Minibinder changes against the transcriptional activator RclR

The target is the RCS-specific HTH-type transcriptional activator RclR, from Burkholderiaceae.

Target sequence: MCLAAFADVFALHLARRYGHDADTREAGTSLTQPKLSVVEHFIHEHIAENIHIEHLAALLHMSPSHFARAFKNATGHPPHLYLITERLRLAQSMLSEGSLPLIDIAARAGFQTQQHFTEVFHRYAGCTPRAFRLAHHRPTIR

Starting binder sequence: MSERELEDFLDAYFSDAELEELMRAIRAGSRRELRRFFSLYLSDGLPEDAKKAVMDYVERNAQ

Predicted complex (target, then binder):
Amino acid sequence: MCLAAFADVFALHLARRYGHDADTREAGTSLTQPKLSVVEHFIHEHIAENIHIEHLAALLHMSPSHFARAFKNATGHPPHLYLITERLRLAQSMLSEGSLPLIDIAARAGFQTQQHFTEVFHRYAGCTPRAFRLAHHRPTIR
Amino acid sequence: MSERELEDFLDAYFSDAELEELMRAIRAGSRRELRRFFSLYLSDGLPEDAKKAVMDYVERNAQ
Repeated sequence: MCLAAFADVFALHLARRYGHDADTREAGTSLTQPKLSVVEHFIHEHIAENIHIEHLAALLHMSPSHFARAFKNATGHPPHLYLITERLRLAQSMLSEGSLPLIDIAARAGFQTQQHFTEVFHRYAGCTPRAFRLAHHRPTIR
Repeated sequence: MSERELEDFLDAYFSDAELEELMRAIRAGSRRELRRFFSLYLSDGLPEDAKKAVMDYVERNAQ
């Protein structure tokens, strides 16, 4: 049933990653705060566009695998999951705040197609975007 | 490459939950489930090398 808010999806993934974080330094790889800020800023400014891990890695002069591991160590999330989570957060806001067609929400949140958007949303939110809107759309209140 | 080597390579790109699901589909040799899994990553978040490594592994071990 679609009662999942963004927090529920994010909390589920965090629970699997929320182990003891004692020794990421023992692995010897993490992003410095300035490098992390560059990546996070880029993602937020370009959220509606294609964002490839190879491009994020190139911003920091790193290979894709080195970047992915360092990003995961620094944030607790692989880059693709961070991207999906941020895009879904934006989509849920649009579903709740207005009546934009799903195809427009998909495009604004950075999904190439409505079909892709629906599949990703369902996978991580546990319901379709339409069902989420029905359960959480605010114009019925005002 | 071995299954363990593939899993170690993929670990950087997926959460523990995603990797568990992905490795289950790989072991089952289910191309349908793998295609569905990867359709969620059409334009971003996963390098093409990772997708290719999985599909090559499954094709070699389907024989």

All structures and binding outcomes here come from computational prediction rather than measurement.

The first step is L40I, in the binder's third helix, and predicted binding after it is about the same. Like leucine, isoleucine rests against target R123 and makes a backbone hydrogen bond with target H116, which suggests that either hydrophobic shape fits. Binder Y13 also gains a backbone hydrogen bond with target H80. The starting design remains the incumbent, the best design so far.

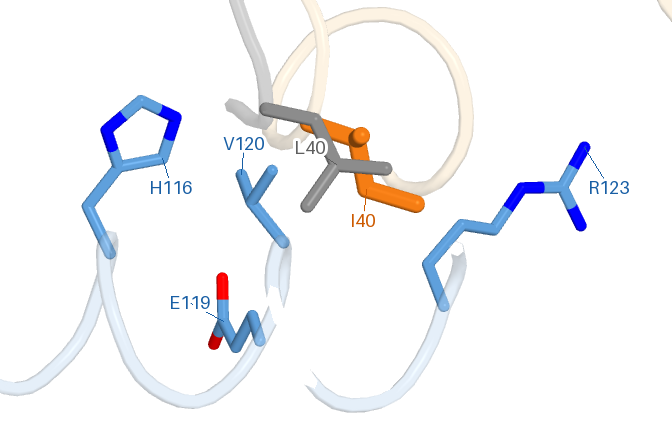
L40I near target H116, E119, V120 and R123, with the old side chain gray, the new one orange and target residues blue. Only one of the repeated predictions is pictured each time, with dashes for its possible hydrogen bonds; some don't hold up in repeat predictions, and the text doesn't count them.

Carrying E18L in its second helix, the binder is predicted to bind worse than the incumbent. The glutamate hydrogen-bonds to target H80 and Y124, while the variant cannot be placed reliably on the target. A leucine side chain cannot form such bonds, which probably accounts for the loss.

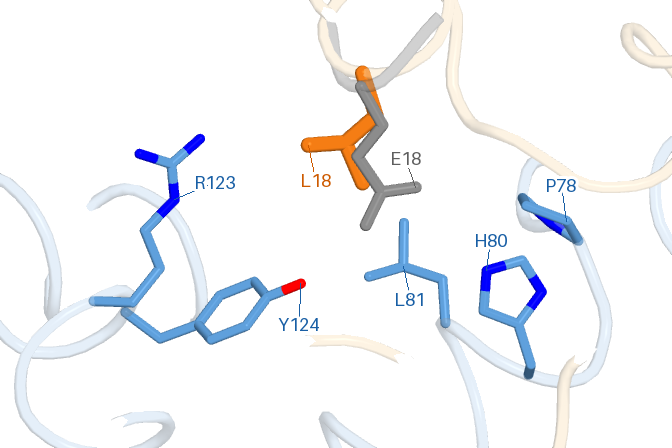
E18L beside target P78, H80, L81, R123 and Y124.

Taken together, F14I and E21F are a predicted loss for binding. Binder F14, in the loop after the first helix, makes a backbone hydrogen bond with target K72, and binder E21, in the second helix, forms a salt bridge with target R123. The variant's position is uncertain. Losing either the loop's ring or the charge pair could be responsible.

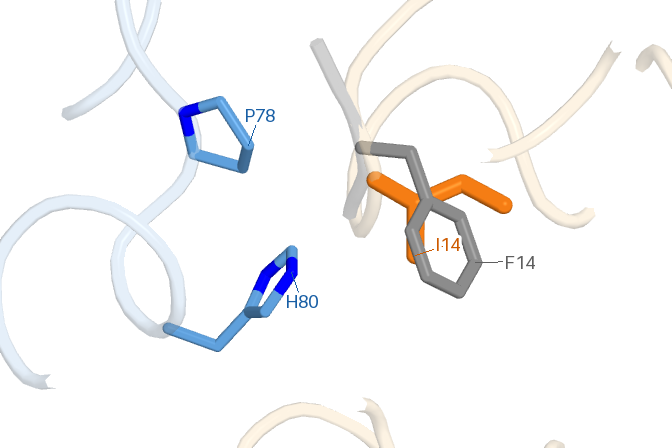
F14I with target P78 and H80.

The E18Y variant's affinity is estimated to be far lower than the incumbent's. No dependable arrangement emerges to show what replaces the glutamate's bonds to target H80 and Y124. Tyrosine can hydrogen-bond, but it is neutral and bulky, and its hydroxyl may reach past the spot the carboxylate occupies.

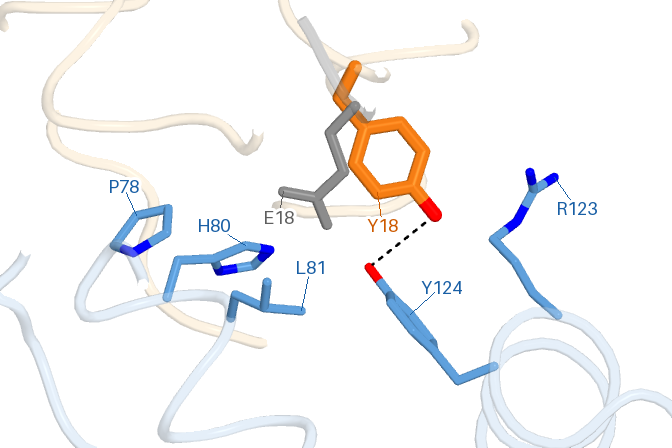
E18Y among target P78, H80, L81, R123 and Y124.

Following L42P, in the loop after the binder's third helix, the target is expected to be bound better than by the incumbent. Leucine lies against target H116, whereas proline makes no consistent contact. Elsewhere, binder F14 now meets target H80, and binder G45 hydrogen-bonds to target I51, backbone to backbone. Proline restricts the backbone, so it may help by holding the loop in a useful shape. This variant becomes the incumbent.

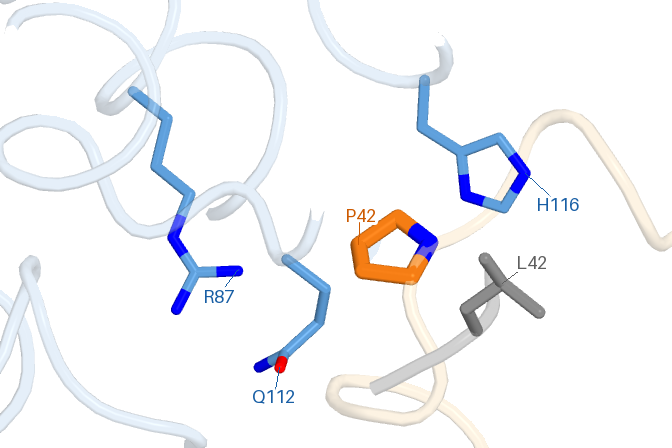
L42P near target R87, Q112 and H116.

Applied to the new incumbent, E18Q strongly disfavors predicted binding. Here the glutamate hydrogen-bonds to target H80 and lies against target L81, while the variant has no trustworthy placement. Glutamine has nearly the same size and remains polar, so the negative charge is probably what matters.

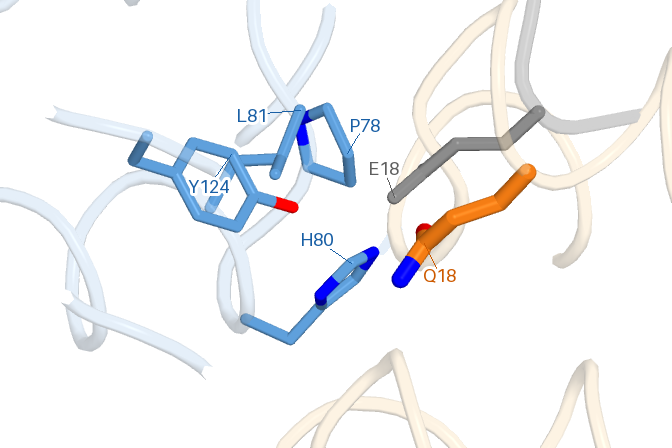
E18Q, with the variant laid onto the earlier design's pose, beside target P78, H80, L81 and Y124.

Computed binding after D8N and E18L is far weaker. In the incumbent, D8 in the first helix makes a backbone hydrogen bond with target R69, and E18 engages target H80 and L81. The variant's contacts cannot be read with confidence. E18L is unfavorable alone in the starting design and likely contributes, but the share of D8N is unknown.

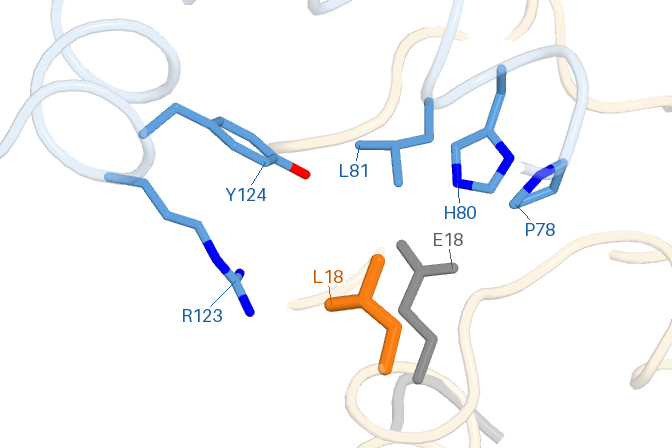
E18L shown with target P78, H80, L81, R123 and Y124.

Carrying the loop changes F14E and Y41I, the binder is expected to bind far worse than the incumbent. Both original rings lie against target H80, with binder Y41 also reaching target I84 and binder F14 making its backbone bond with target K72. The variant finds no convincing fit. Stripping the aromatic cover from target H80 is a plausible cause, though neither change is tested alone.

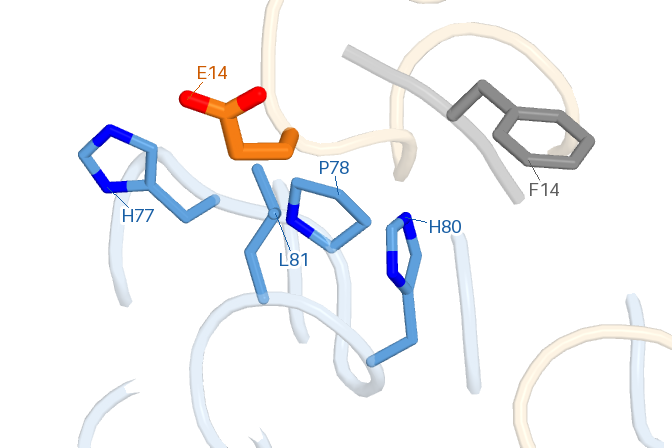
F14E, with the variant laid onto the earlier design's pose, near target H77, P78, H80 and L81.

The pair S43N and P47A, in the loop after the third helix, is a predicted gain for binding. Serine only grazes target N50, whereas asparagine rests against it, makes a backbone hydrogen bond with target R87 and bonds to the backbone of target G110. At binder position 47, proline's contact with target I53 gives way to alanine's light touch on target H80.

The binder also shifts. Its A12, P42 and D44 gain contacts with target A68, Q112 and L83 respectively, while its Y13 leaves target P64, its E18 leaves target L81, and its D44 loses a salt bridge with target R87. A longer polar side chain and a freer backbone may let the loop settle better, but the credit cannot be divided. Both changes enter the incumbent.

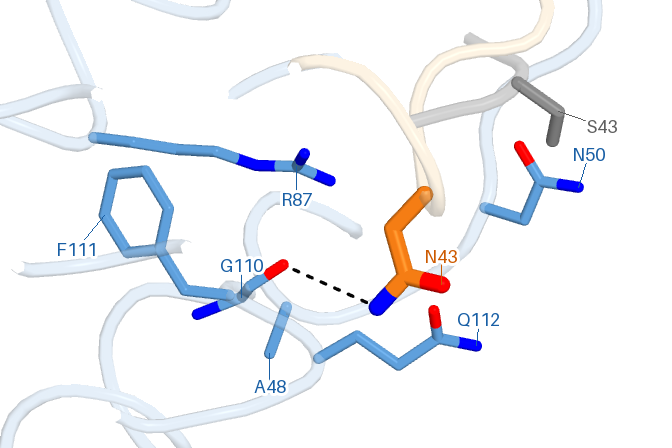
S43N, with the old binder laid onto the new pose, near target N50, R87, G110 and Q112.

With E18L and Y41F, affinity is estimated to be far lower than the incumbent's. Leucine gives up the glutamate's hydrogen bonds and merely brushes target H80, R123 and Y124. Phenylalanine keeps the ring against target H80 and I84 but loses the hydrogen bond to target Y124. That tyrosine thus loses polar partners at both positions, and a new backbone bond between binder Y13 and target H80 apparently cannot compensate.

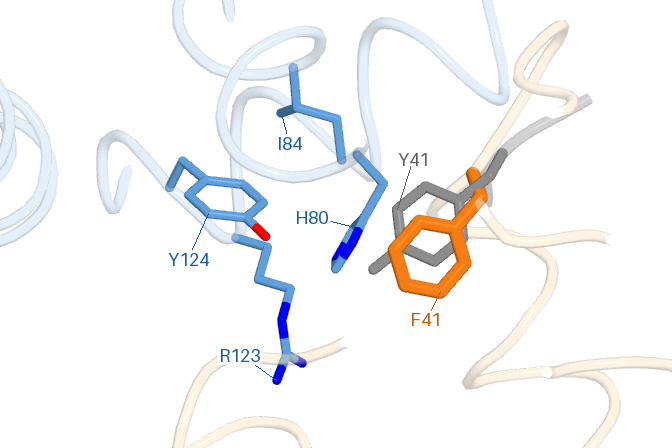
Y41F with target H80, I84, R123 and Y124.

Following F14Y, the target is predicted to be bound better than by the incumbent. Tyrosine keeps the backbone hydrogen bond with target K72 and the contact with target H80. Elsewhere, binder N43 loses its bonds with target R87 and G110, and binder D44 leaves target L83. The added hydroxyl has no evident partner, so the contacts do not explain the gain. F14Y is carried forward.

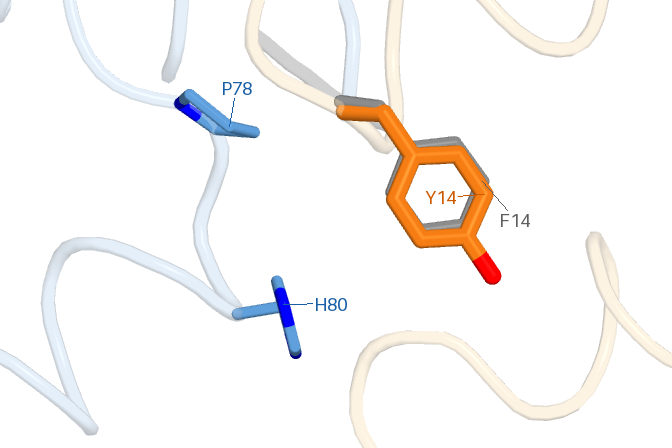
F14Y beside target P78 and H80.

Applied to this incumbent, Y13F in the first helix disfavors modelled binding. Tyrosine sits against target I53 and A68. Phenylalanine keeps those contacts and adds target S65, while binder G45 gains a backbone bond with target I51. The hydroxyl seems to matter, although these contacts do not show why.

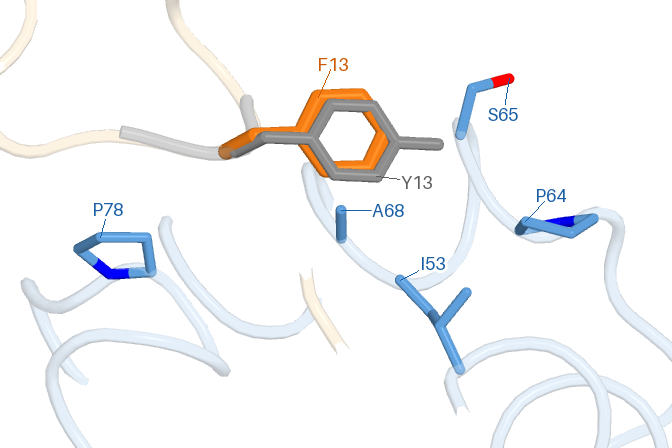
Y13F among target I53, P64, S65, A68 and P78.

Predicted binding after D11N, also in the first helix, is about the same. Aspartate forms salt bridges with target R69 and K72. Asparagine loses them but hydrogen-bonds to K72 and keeps the backbone bond there, while binder D8 loses its backbone bond with target R69. A neutral polar group appears sufficient, perhaps because water competes for these charges. The incumbent keeps D11.

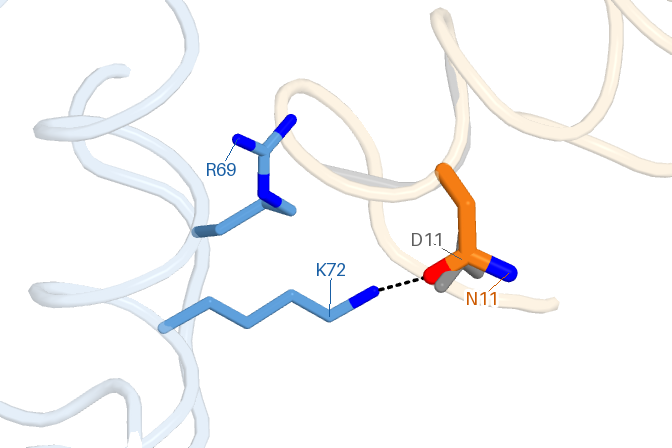
D11N with target R69 and K72.

Carrying S15M, in the loop after the first helix, the binder is computed to bind worse than the incumbent. Serine hardly reaches target P78 and L81, whereas methionine lies against both and against target H77. Binder Y13 also gains a backbone bond with target H80. The extra contact does not account for the loss; possibly the small polar serine better supports the turn into the second helix.

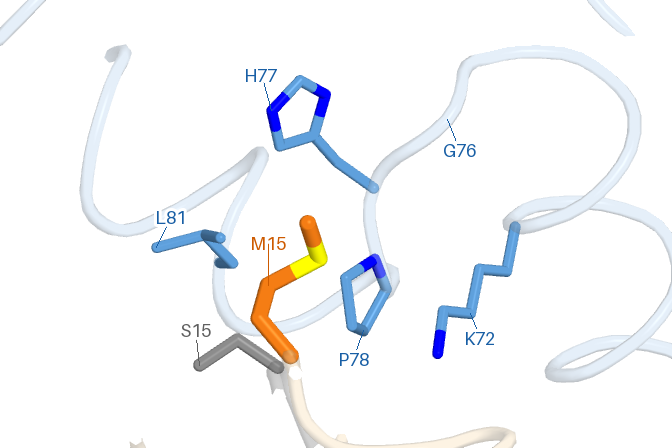
S15M near target K72, G76, H77, P78 and L81.

Together, Y14I and E48D amount to a large predicted loss for binding. Isoleucine only skims target K72, P78 and H80, losing tyrosine's backbone bond and ring contact. In the fourth helix, the shorter aspartate loses glutamate's hydrogen bond to target H52. Binder D8 also loses its bond with target R69, although binder N43 gains bonds with target R87 and G110, and binder G45 with target I51. Reduced reach at either changed position could explain the result.

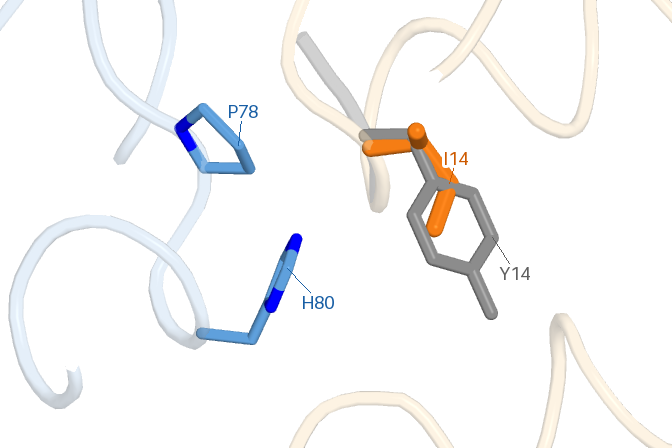
Y14I beside target P78 and H80.

The affinity of a variant with E18P and E48V is estimated to be far below the incumbent's. Neither new side chain can supply the glutamates' hydrogen bonds, from position 18 to target H80 and Y124 and from position 48 to target H52. Proline might also disturb the second helix, but the modelled complex is too uncertain to show this.

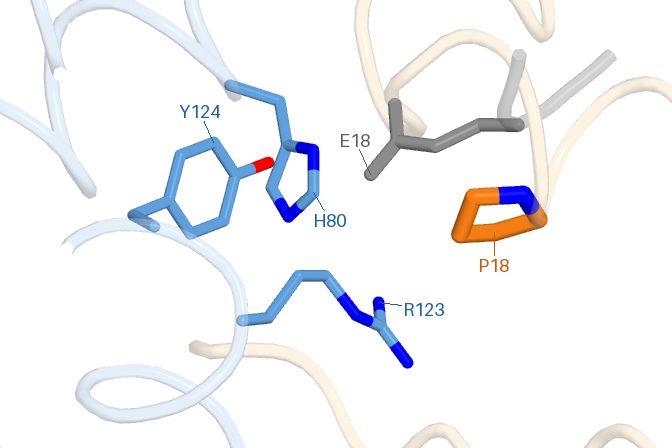
E18P with target H80, R123 and Y124.

Following A12V, in the first helix, the target is expected to be bound far worse than by the incumbent. Valine meets target A68 and R69 just as alanine does, but binder D8 loses its backbone bond with R69, while binder N43 gains contact with target N50. The branched side chain may crowd a close fit, and valine is also generally less suited to helices.

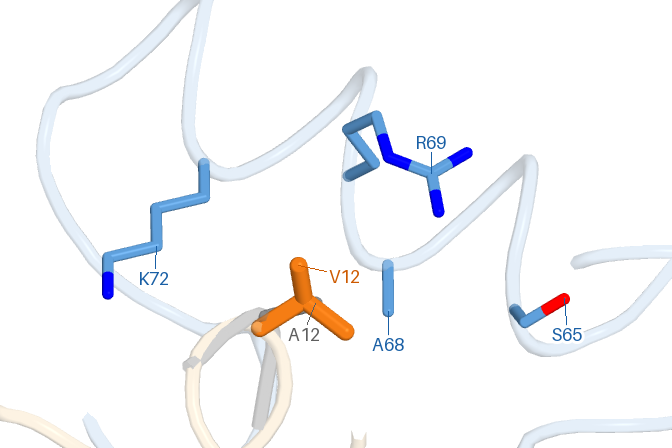
A12V near target S65, A68, R69 and K72.

The best design overall carries F14Y, L42P, S43N and P47A. It is predicted to bind far better than the start, and its interface is modelled with confidence.

Final binder sequence: MSERELEDFLDAYYSDAELEELMRAIRAGSRRELRRFFSLYPNDGLAEDAKKAVMDYVERNAQ

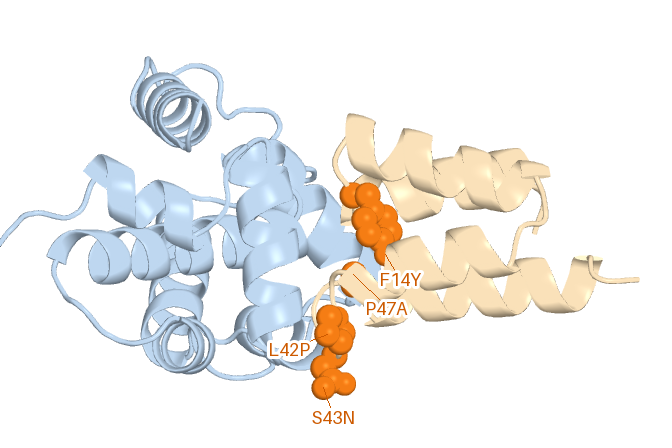
The whole final complex, with the target pale blue, the binder pale orange and side chains that differ from the start as orange spheres.

The predictions favor a binder that surrounds target H80 with aromatic rings and offers hydrogen bonds to target H80 and Y124. Glutamate at binder position 18 is the clearest preference, since even glutamine fares badly. Tyrosine is preferred over phenylalanine at binder positions 13 and 14, and small residues do better than the larger ones tried at 12 and 15. Binder Y41, E21 and E48, facing target Y124, R123 and H52 respectively, look worth keeping, though they are changed only alongside other positions. Binder position 11 tolerates asparagine, and 40 tolerates isoleucine.

In the loop after the third helix, the predictions favor P42 along with the pair N43 and A47. In the final design this loop makes backbone hydrogen bonds with target N50, I51 and I53, and sets binder L46, which no step changes, against the largely hydrophobic patch of target I51, I53, L56, P79, H80 and L83. The predictions argue against neutralizing binder E18, removing the rings beside target H80, or adding bulk at binder A12 and S15, even where that bulk adds contact.